User: The target is the spore protease YyaC from Paenibacillus protaetiae.

Target sequence: MLHEVIEKVKTDQNGLFAFLELIADGYPDRSAVAFLCIGTDRSTGDSYGPLVGMMLKERGWPNVVGTLEQPCDALSYETAVHSLANAGVIIAVDACLGKPGSTGKYICTPGALKPGEATKAGLPSAGHYSIAGIVGENGPKPYWVLQTASLYQVLQMAKLTADAIERAWGAQPFAAQRETKFQWL

Starting binder: MTEEEEELFAIYLQSIRDMWASQGRAELFDEKVKDPKFMEKIKSAFQAYLNGEDVMISQYGGPFYAFR

Predicted complex (target, then binder):
């Protein structure tokens, strides 16, 4: 089921969960959901996507592209997008430099990432939904902001994202842990 | 761009060059800025900054902005 009322929002972790919950309502089977986590391990700020991807893989998500070990970067992007062509829904995850005071928030968008759009690079669109973590403030020294973003902040943001994803699909036996019936008398 | 915006852009551009120089890549940067497509990436990011816009890293490209 699709939600025509899902709108772009800048939010905290609670709104991130609500956004993901709406997607999970339409795609409750985790095997139909793929995460495309874009970024590198070359800076703290640009590691948000790969950190989310790494955490999701460690938690057993079946369709994840982009980790710290194998980042989804400019060289691998098109192959990664094509590898996910059979997914029921693709959720893209990217980093963002935002307005003052917005570091630590998320931009959740019902729509694909359009990599290279501002420079007309001609790259294919990615995802049906996207999450951008605001890892720092845009400003007069954007390269320095990205390179010097707080690792602790980015790790916390990635953890909160992975937790929100797990919660949104939490009715699934993802962790494979079940209480046995003999404990319930 | 206005004359004031061109002055701000020169400062913005110099700050990027300083980052490349800190990594030993000042000469490579000087060659790359001769490419209009490279400069357009920087100008687009600068315009987003002036407009108070959020900057999606994958949207703008460049050695430290794009798919890397």
């Amino acid at each position: 089921m699709l939600h025509e009322v899902i709108e772009k929002v800048k939010t905290d972790q609670n709104g991130l969960f609500a956004f993901l919950e709406l997607i999970a309502d339409g795609y409750p089977d985790r095997s139909a959901v793929a995460f495309l986590c874009i970024g590198t391990d070359r800076s703290t700020g640009d590691s948000y996507g790969p950190l989310v991807g790494m955490m999701l893989k460690e938690r057993g998500w079946p369709n994840v592209v982009g980790t710290l070990e194998q980042p989804c970067d400019a060289l691998s992007y098109e192959t990664a997008v094509h590898s996910l062509a059979n997914a029921g829904v693709i959720i893209a995850v990217d980093a963002c430099l935002g307005k003052p005071g917005s570091t630590g928030k998320y931009i959740c968008t019902p729509g694909a990432l359009k990599p290279g759009e501002a420079t007309k690079a001609g790259l294919p669109s990615a995802g049906h939904y996207s999450i951008a973590g605001i890892v720092g403030e845009n400003g007069p020294k954007p390269y320095w902001v990205l390179q010097t973003a707080s690792l602790y902040q980015v790790l916390q943001m990635a953890k909160l994202t992975a937790d929100a994803i797990e919660r949104a699909w939490g009715a699934q036996p993802f962790a494979a842990q079940r209480e046995t019936k003999f404990q319930w008398l | 761009m206005t004359e004031e915006e061109e002055e701000l852009f020169a400062i913005y551009l110099q700050s990027i060059r300083d980052m490349w120089a800190s990594q030993g890549r000042a000469e490579l940067f000087d060659e790359k800025v001769k490419d209009p497509k490279f400069m357009e990436k920087i100008k687009s990011a600068f315009q987003a900054y002036l407009n108070g816009e959020d900057v999606m890293i994958s949207q703008y490209g460049g050695p430290f902005y794009a798919f890397r």

Model: Every structure and every effect on binding here is a model's prediction, and nothing has been measured.

User: The first candidate is Ser15Trp. This serine, in the binder's first helix, hydrogen-bonds to the backbone of target Pro140 and lies against Lys141. What happens?

Model: Predicted binding is weaker, and no reliable pose emerges. The bulky indole probably fits poorly so close to the target's backbone. The starting design remains the reference.

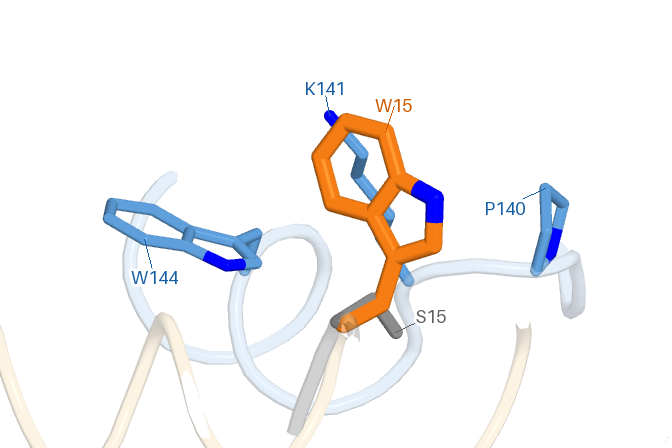
Ser15Trp overlaid on the earlier pose near Pro140, Lys141 and Trp144, with the old side chain gray, the new one orange and target residues blue. The close-ups each come from a single predicted structure, whose polar contacts are dashed; the text goes by what most predictions agree on, which may be fewer bonds.

User: What about Asp54Asn? This binder loop residue forms a salt bridge with target Lys10, hydrogen-bonds to the Lys99 backbone and touches Cys96, Gly98 and Ile107.

Model: It weakens predicted binding and leaves the pose uncertain, so Asp54 stays. Asparagine is nearly the same size but neutral, which suggests that the charge facing Lys10 matters.

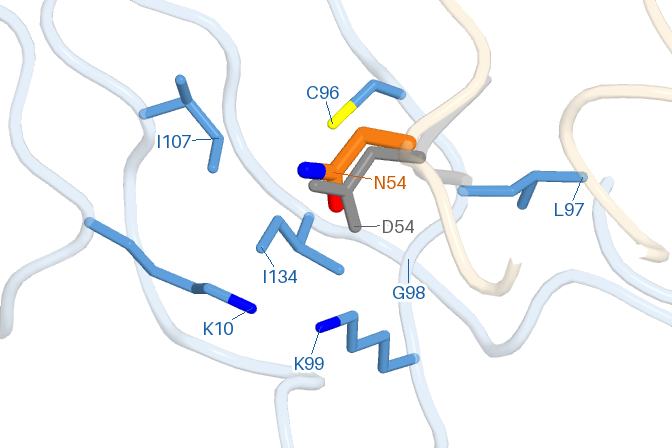
Asp54Asn with nearby target residues, including Lys10, Cys96 and Lys99.

User: And Pro63Phe, where the binder's fourth helix only grazes target Tyr143?

Model: Predicted binding is about the same. The pose shifts, trading some contacts for others, and the phenylalanine merely brushes target Ile38 and Asp94. It seems to find little to grip, and the change is not kept.

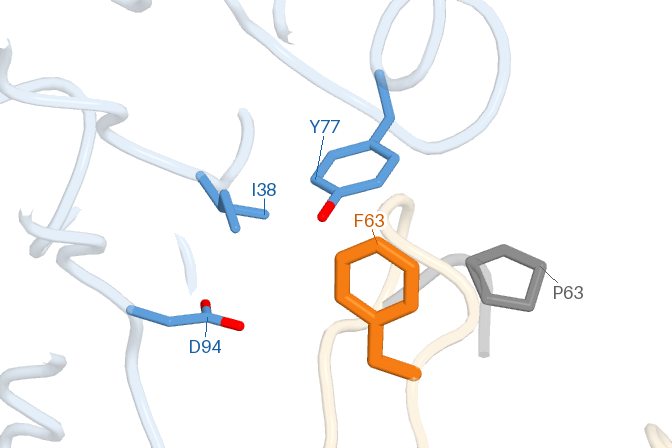
Pro63Phe near target Ile38, Tyr77 and Asp94.

User: Met19, in the binder's first helix, rests on target Tyr143 and Gln147. How does Met19Val fare?

Model: There is little difference in predicted binding, so the reference stands. Valine keeps Tyr143 and touches Trp144 in place of Gln147. Either hydrophobic side chain apparently suits this aromatic patch.

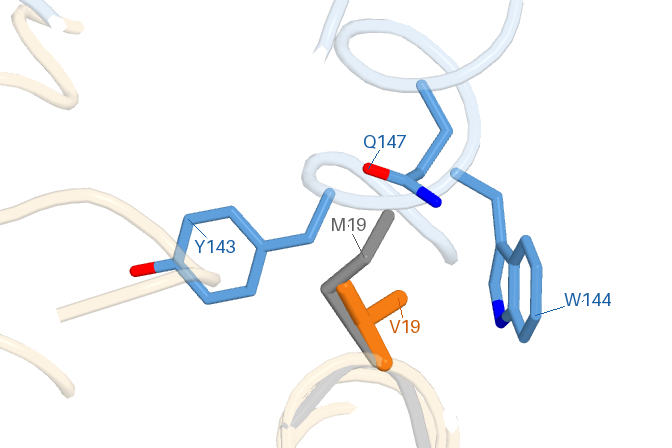
Met19Val beside target Tyr143, Trp144 and Gln147.

User: Ser44, in the binder's third helix, has no lasting contact with the target. What does Ser44Asp do?

Model: Predicted binding hardly moves, and the serine stays. Although the pose shifts, aspartate finds no steady partner either, which may explain the lack of effect.

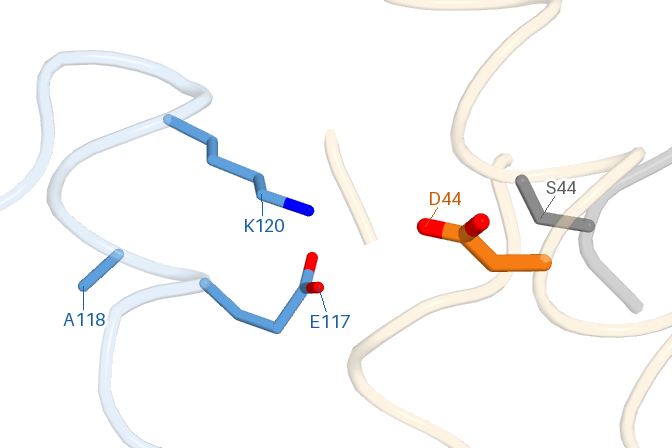
Ser44Asp near target Glu117, Ala118 and Lys120.

User: How about Tyr65Lys? The tyrosine, in the binder's fourth helix, leans on target Tyr143.

Model: This candidate is level with the reference in predicted binding and is set aside. Lysine forms a salt bridge with target Asp46, perhaps just making up for the lost aromatic contact.

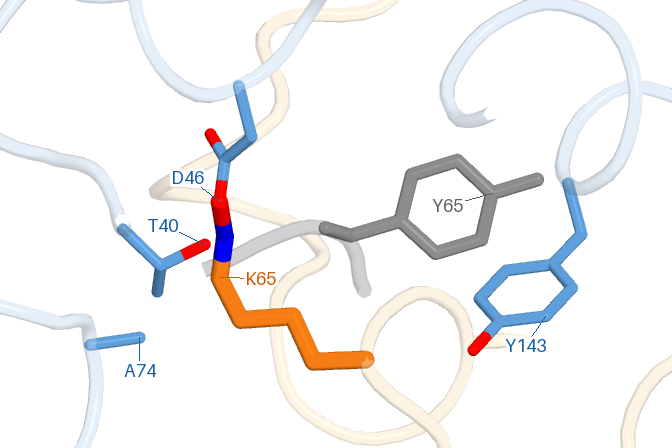
Tyr65Lys with target Thr40, Asp46, Ala74 and Tyr143.

User: Glu53, in the binder's loop, makes only glancing contact with target Leu97 and Asn138. What comes of Glu53Ser?

Model: Weaker predicted binding, with no dependable pose, so Glu53 remains. Such faint contacts do not explain the loss.

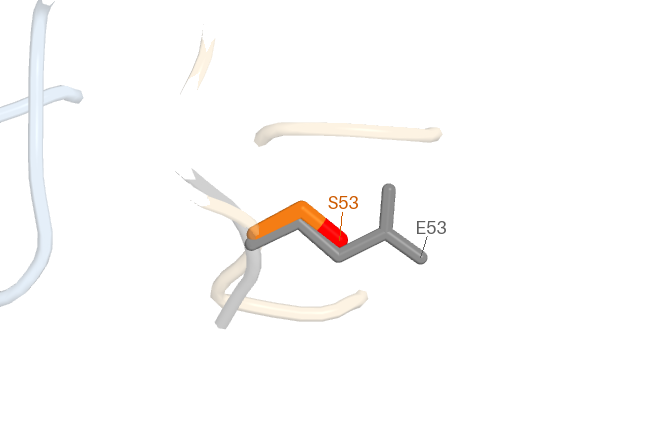
Glu53Ser, with no target residue close enough to be drawn.

User: Tyr60, further along that loop, touches nothing on the target consistently. What about Tyr60Lys?

Model: Predicted binding is stronger, and this becomes the reference. Lysine lies against target Tyr77 and forms a salt bridge with Glu78. The pose also shifts: binder Ile11 meets target Lys141, and binder Ser15 moves its hydrogen bond to the backbone of target Tyr143. Both the charge pairing and the repositioning may contribute.

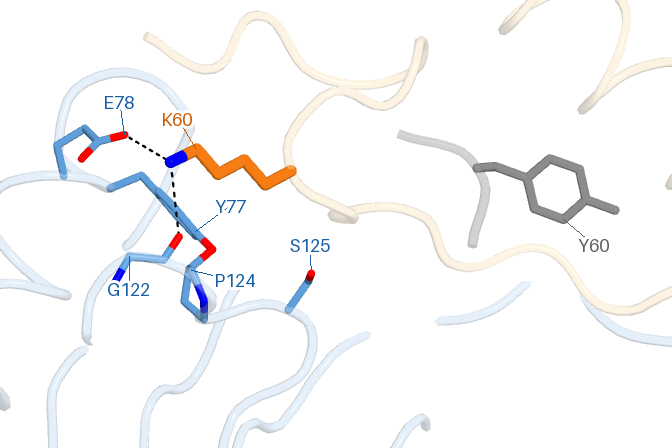
Tyr60Lys with nearby target residues, including Tyr77 and Glu78.

User: In this reference, Ser22 of the binder's first helix hydrogen-bonds through its backbone to target Arg42, and both touches and hydrogen-bonds to Tyr143. How does Ser22Asp compare?

Model: It strengthens predicted binding and is carried forward alongside Lys60. Aspartate preserves those contacts and adds a salt bridge with Arg42, the likely source of the gain. The pose shifts, and binder Arg25 settles against target Leu75.

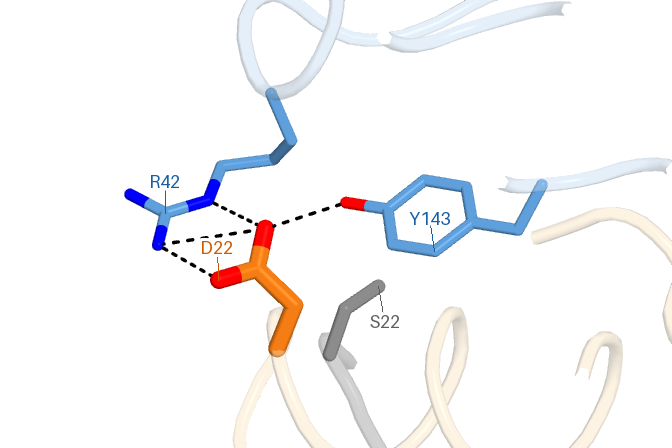
Ser22Asp beside target Arg42 and Tyr143.

User: And Asp22Tyr, replacing that partner of target Arg42 and Tyr143?

Model: Predicted binding is much weaker, so Asp22 stays. Tyrosine makes no steady contact, and binder Ile11 and Ser15 lose contacts as the pose moves. The site appears to suit a small polar residue, preferably an acidic one.

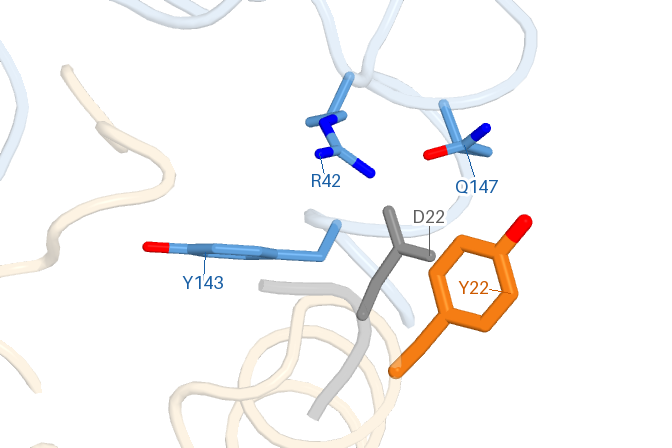
Asp22Tyr near target Arg42, Tyr143 and Gln147.

User: Arg25, in the binder's second helix, forms a salt bridge with target Asp73 and touches Leu75. What does Arg25Tyr do?

Model: It greatly weakens predicted binding and is dropped. Tyrosine still reaches Leu75 in a shifted pose, but the salt bridge is gone, suggesting that packing alone cannot replace the charge.

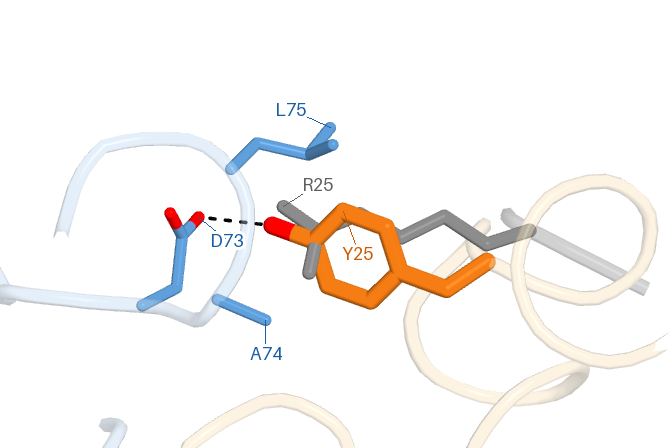
Arg25Tyr with target Asp73, Ala74 and Leu75.

User: Binder Ser15 now touches target Lys141 and Pro142 and hydrogen-bonds to the Tyr143 backbone. What about Ser15Gln?

Model: Predicted binding is stronger, and Gln15 joins Asp22 and Lys60 in the reference. Glutamine keeps those contacts, packs against Tyr143 and also hydrogen-bonds to the backbone of target Trp144. Its slim, flexible side chain can probably reach backbone groups where the rigid tryptophan does not fit.

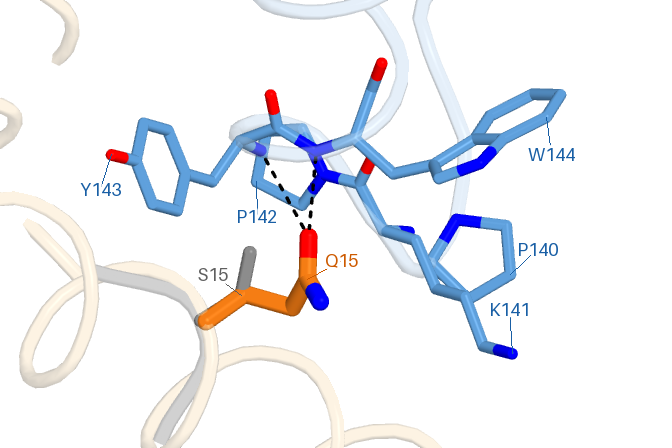
Ser15Gln beside target Pro140, Lys141, Pro142, Tyr143 and Trp144.

User: Tyr12, on the same binder helix, lies against target Pro140 and Pro142. How does Tyr12His fare?

Model: Far weaker binding is predicted, so Tyr12 is retained. Histidine touches only Pro142. Aromatic rings stack well on prolines, and the smaller, more polar ring seems unable to cover both.

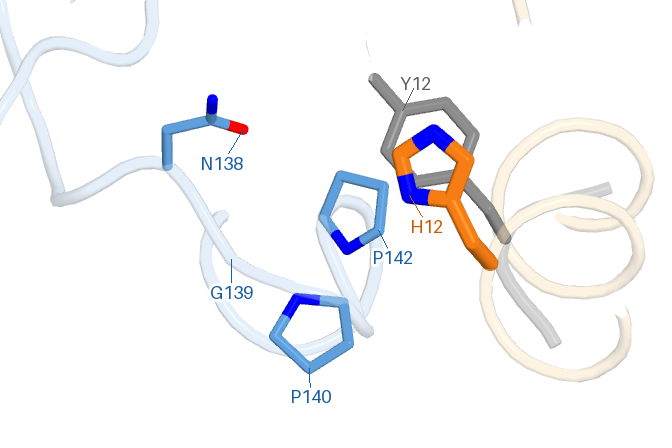
Tyr12His near target Asn138, Gly139, Pro140 and Pro142.

User: Binder Ser44 still has no steady target contact. What happens with Ser44Arg?

Model: Predicted binding is much weaker, and the model finds no trustworthy pose, so the reference holds. The contacts offer no explanation, although aspartate is tolerated here in the starting design.

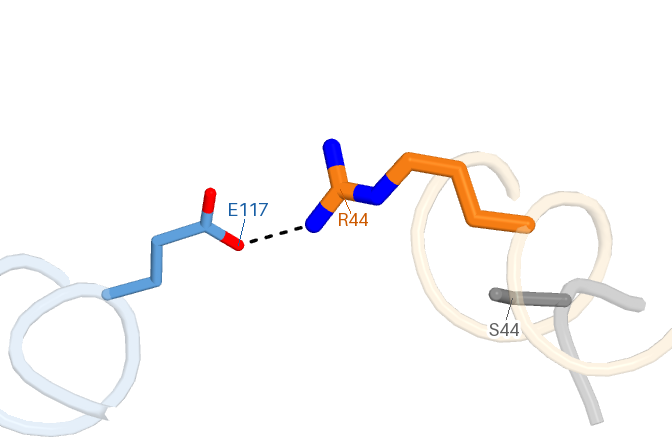
Ser44Arg near target Glu117.

User: In the current reference, binder Lys60 forms its salt bridge with target Glu117. And Lys60Glu?

Model: This candidate is predicted to bind far more weakly, with no settled pose, and is discarded. A negative charge is probably repelled by target Glu117 and Glu78.

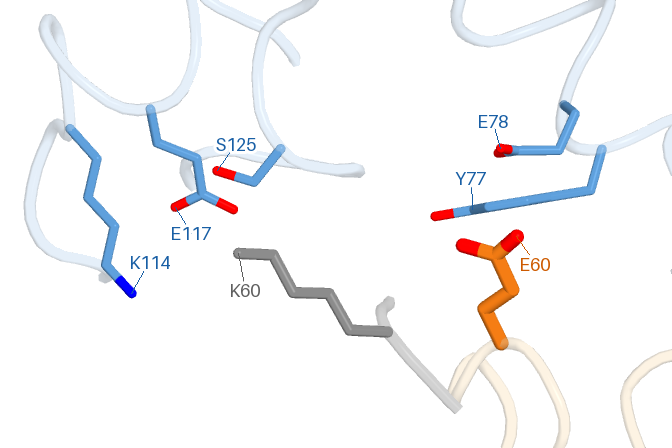
Lys60Glu overlaid on the earlier pose, near target residues including Glu78, Lys114 and Glu117.

User: Binder Tyr65 now rests on target Ala74. What does Tyr65Arg give?

Model: Much weaker predicted binding, so the tyrosine stays. Arginine touches target Ile38 and forms a salt bridge with Asp94, yet these contacts do not account for the drop. Lysine is tolerated here in the starting design, so charge alone is a doubtful explanation.

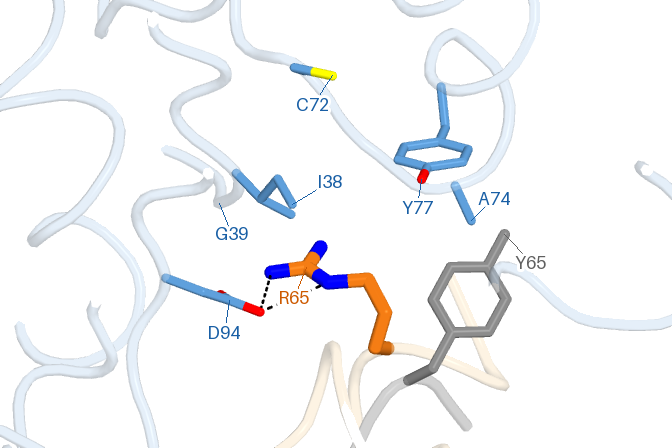
Tyr65Arg with nearby target residues, including Ile38, Ala74 and Asp94.

User: What about Lys60His, at the binder position paired with target Glu117?

Model: Predicted binding is essentially unchanged, and Lys60 remains. Histidine touches target Pro142 in a shifted pose, while binder Ile57, Pro63 and Phe64 gain contacts. These may offset the lost salt bridge, so a full positive charge seems optional.

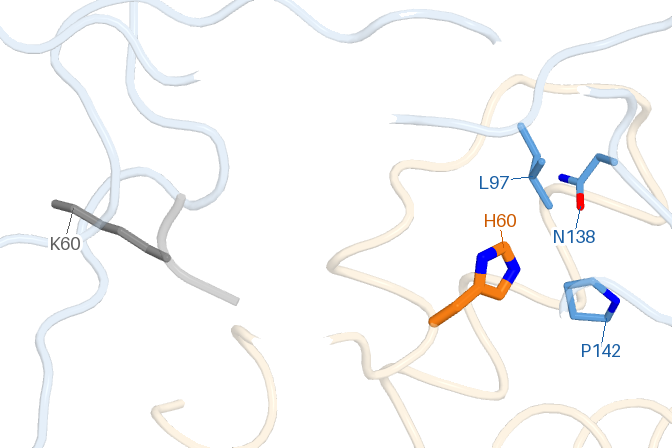
Lys60His near target Leu97, Asn138 and Pro142.

User: Ile11, in the binder's first helix, sits against target Lys141. How does Ile11Leu compare?

Model: Predicted binding becomes much weaker, and Ile11 stays. Leucine has no stable contact with the target. The two are isomers, so isoleucine's branching close to the backbone may be what positions it against Lys141.

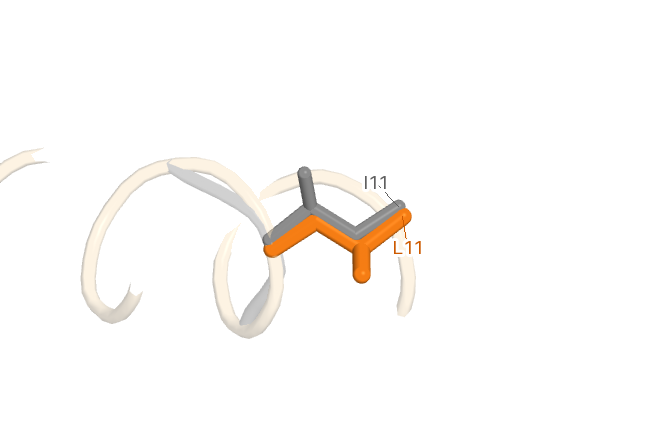
Ile11Leu, with no target residue near enough to be drawn.

User: Which design is best overall?

Model: The reference carrying Ser15Gln, Ser22Asp and Tyr60Lys. Its predicted binding is far stronger than the starting design's, and its interface is modelled with confidence.

Final binder: MTEEEEELFAIYLQQIRDMWADQGRAELFDEKVKDPKFMEKIKSAFQAYLNGEDVMISQKGGPFYAFR

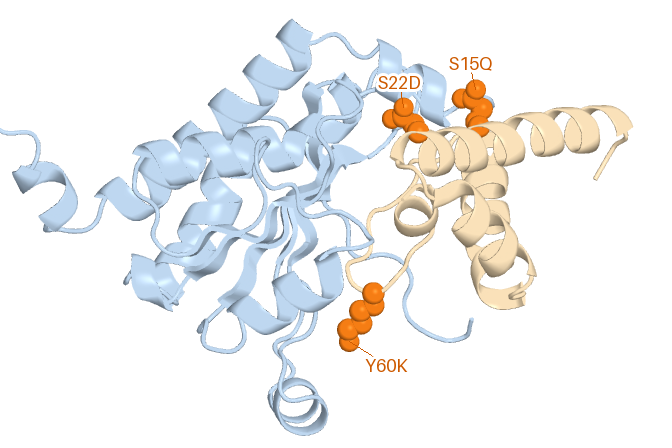
The final complex, with the target pale blue, the binder pale orange and the side chains that differ from the start as orange spheres.

User: What does this target want from a binder?

Model: The predictions favor a first helix that follows the target from Pro140 to Trp144. It needs isoleucine at 11 against Lys141, a broad aromatic ring at 12 across the prolines, and a slender hydrogen-bonding side chain such as glutamine at 15. Either methionine or valine serves at 19.

Around this patch, they favor matched charges: binder Asp22 with target Arg42, binder Asp54 with target Lys10, and binder Arg25, which can pair with target Asp73. Position 60 suits lysine or histidine. Binder Tyr49 against target Asn138 to Pro140, and the backbone bond from binder Val55 to target Leu97, persist in the model, though neither residue is varied.

They disfavor bulky rings at 15 and 22, histidine at 12, leucine at 11, loss of charge at 25 or 54, and an acid at 60. For less clear reasons, they also argue against serine at 53 and arginine at 44 or 65, even though Arg65 gains a salt bridge.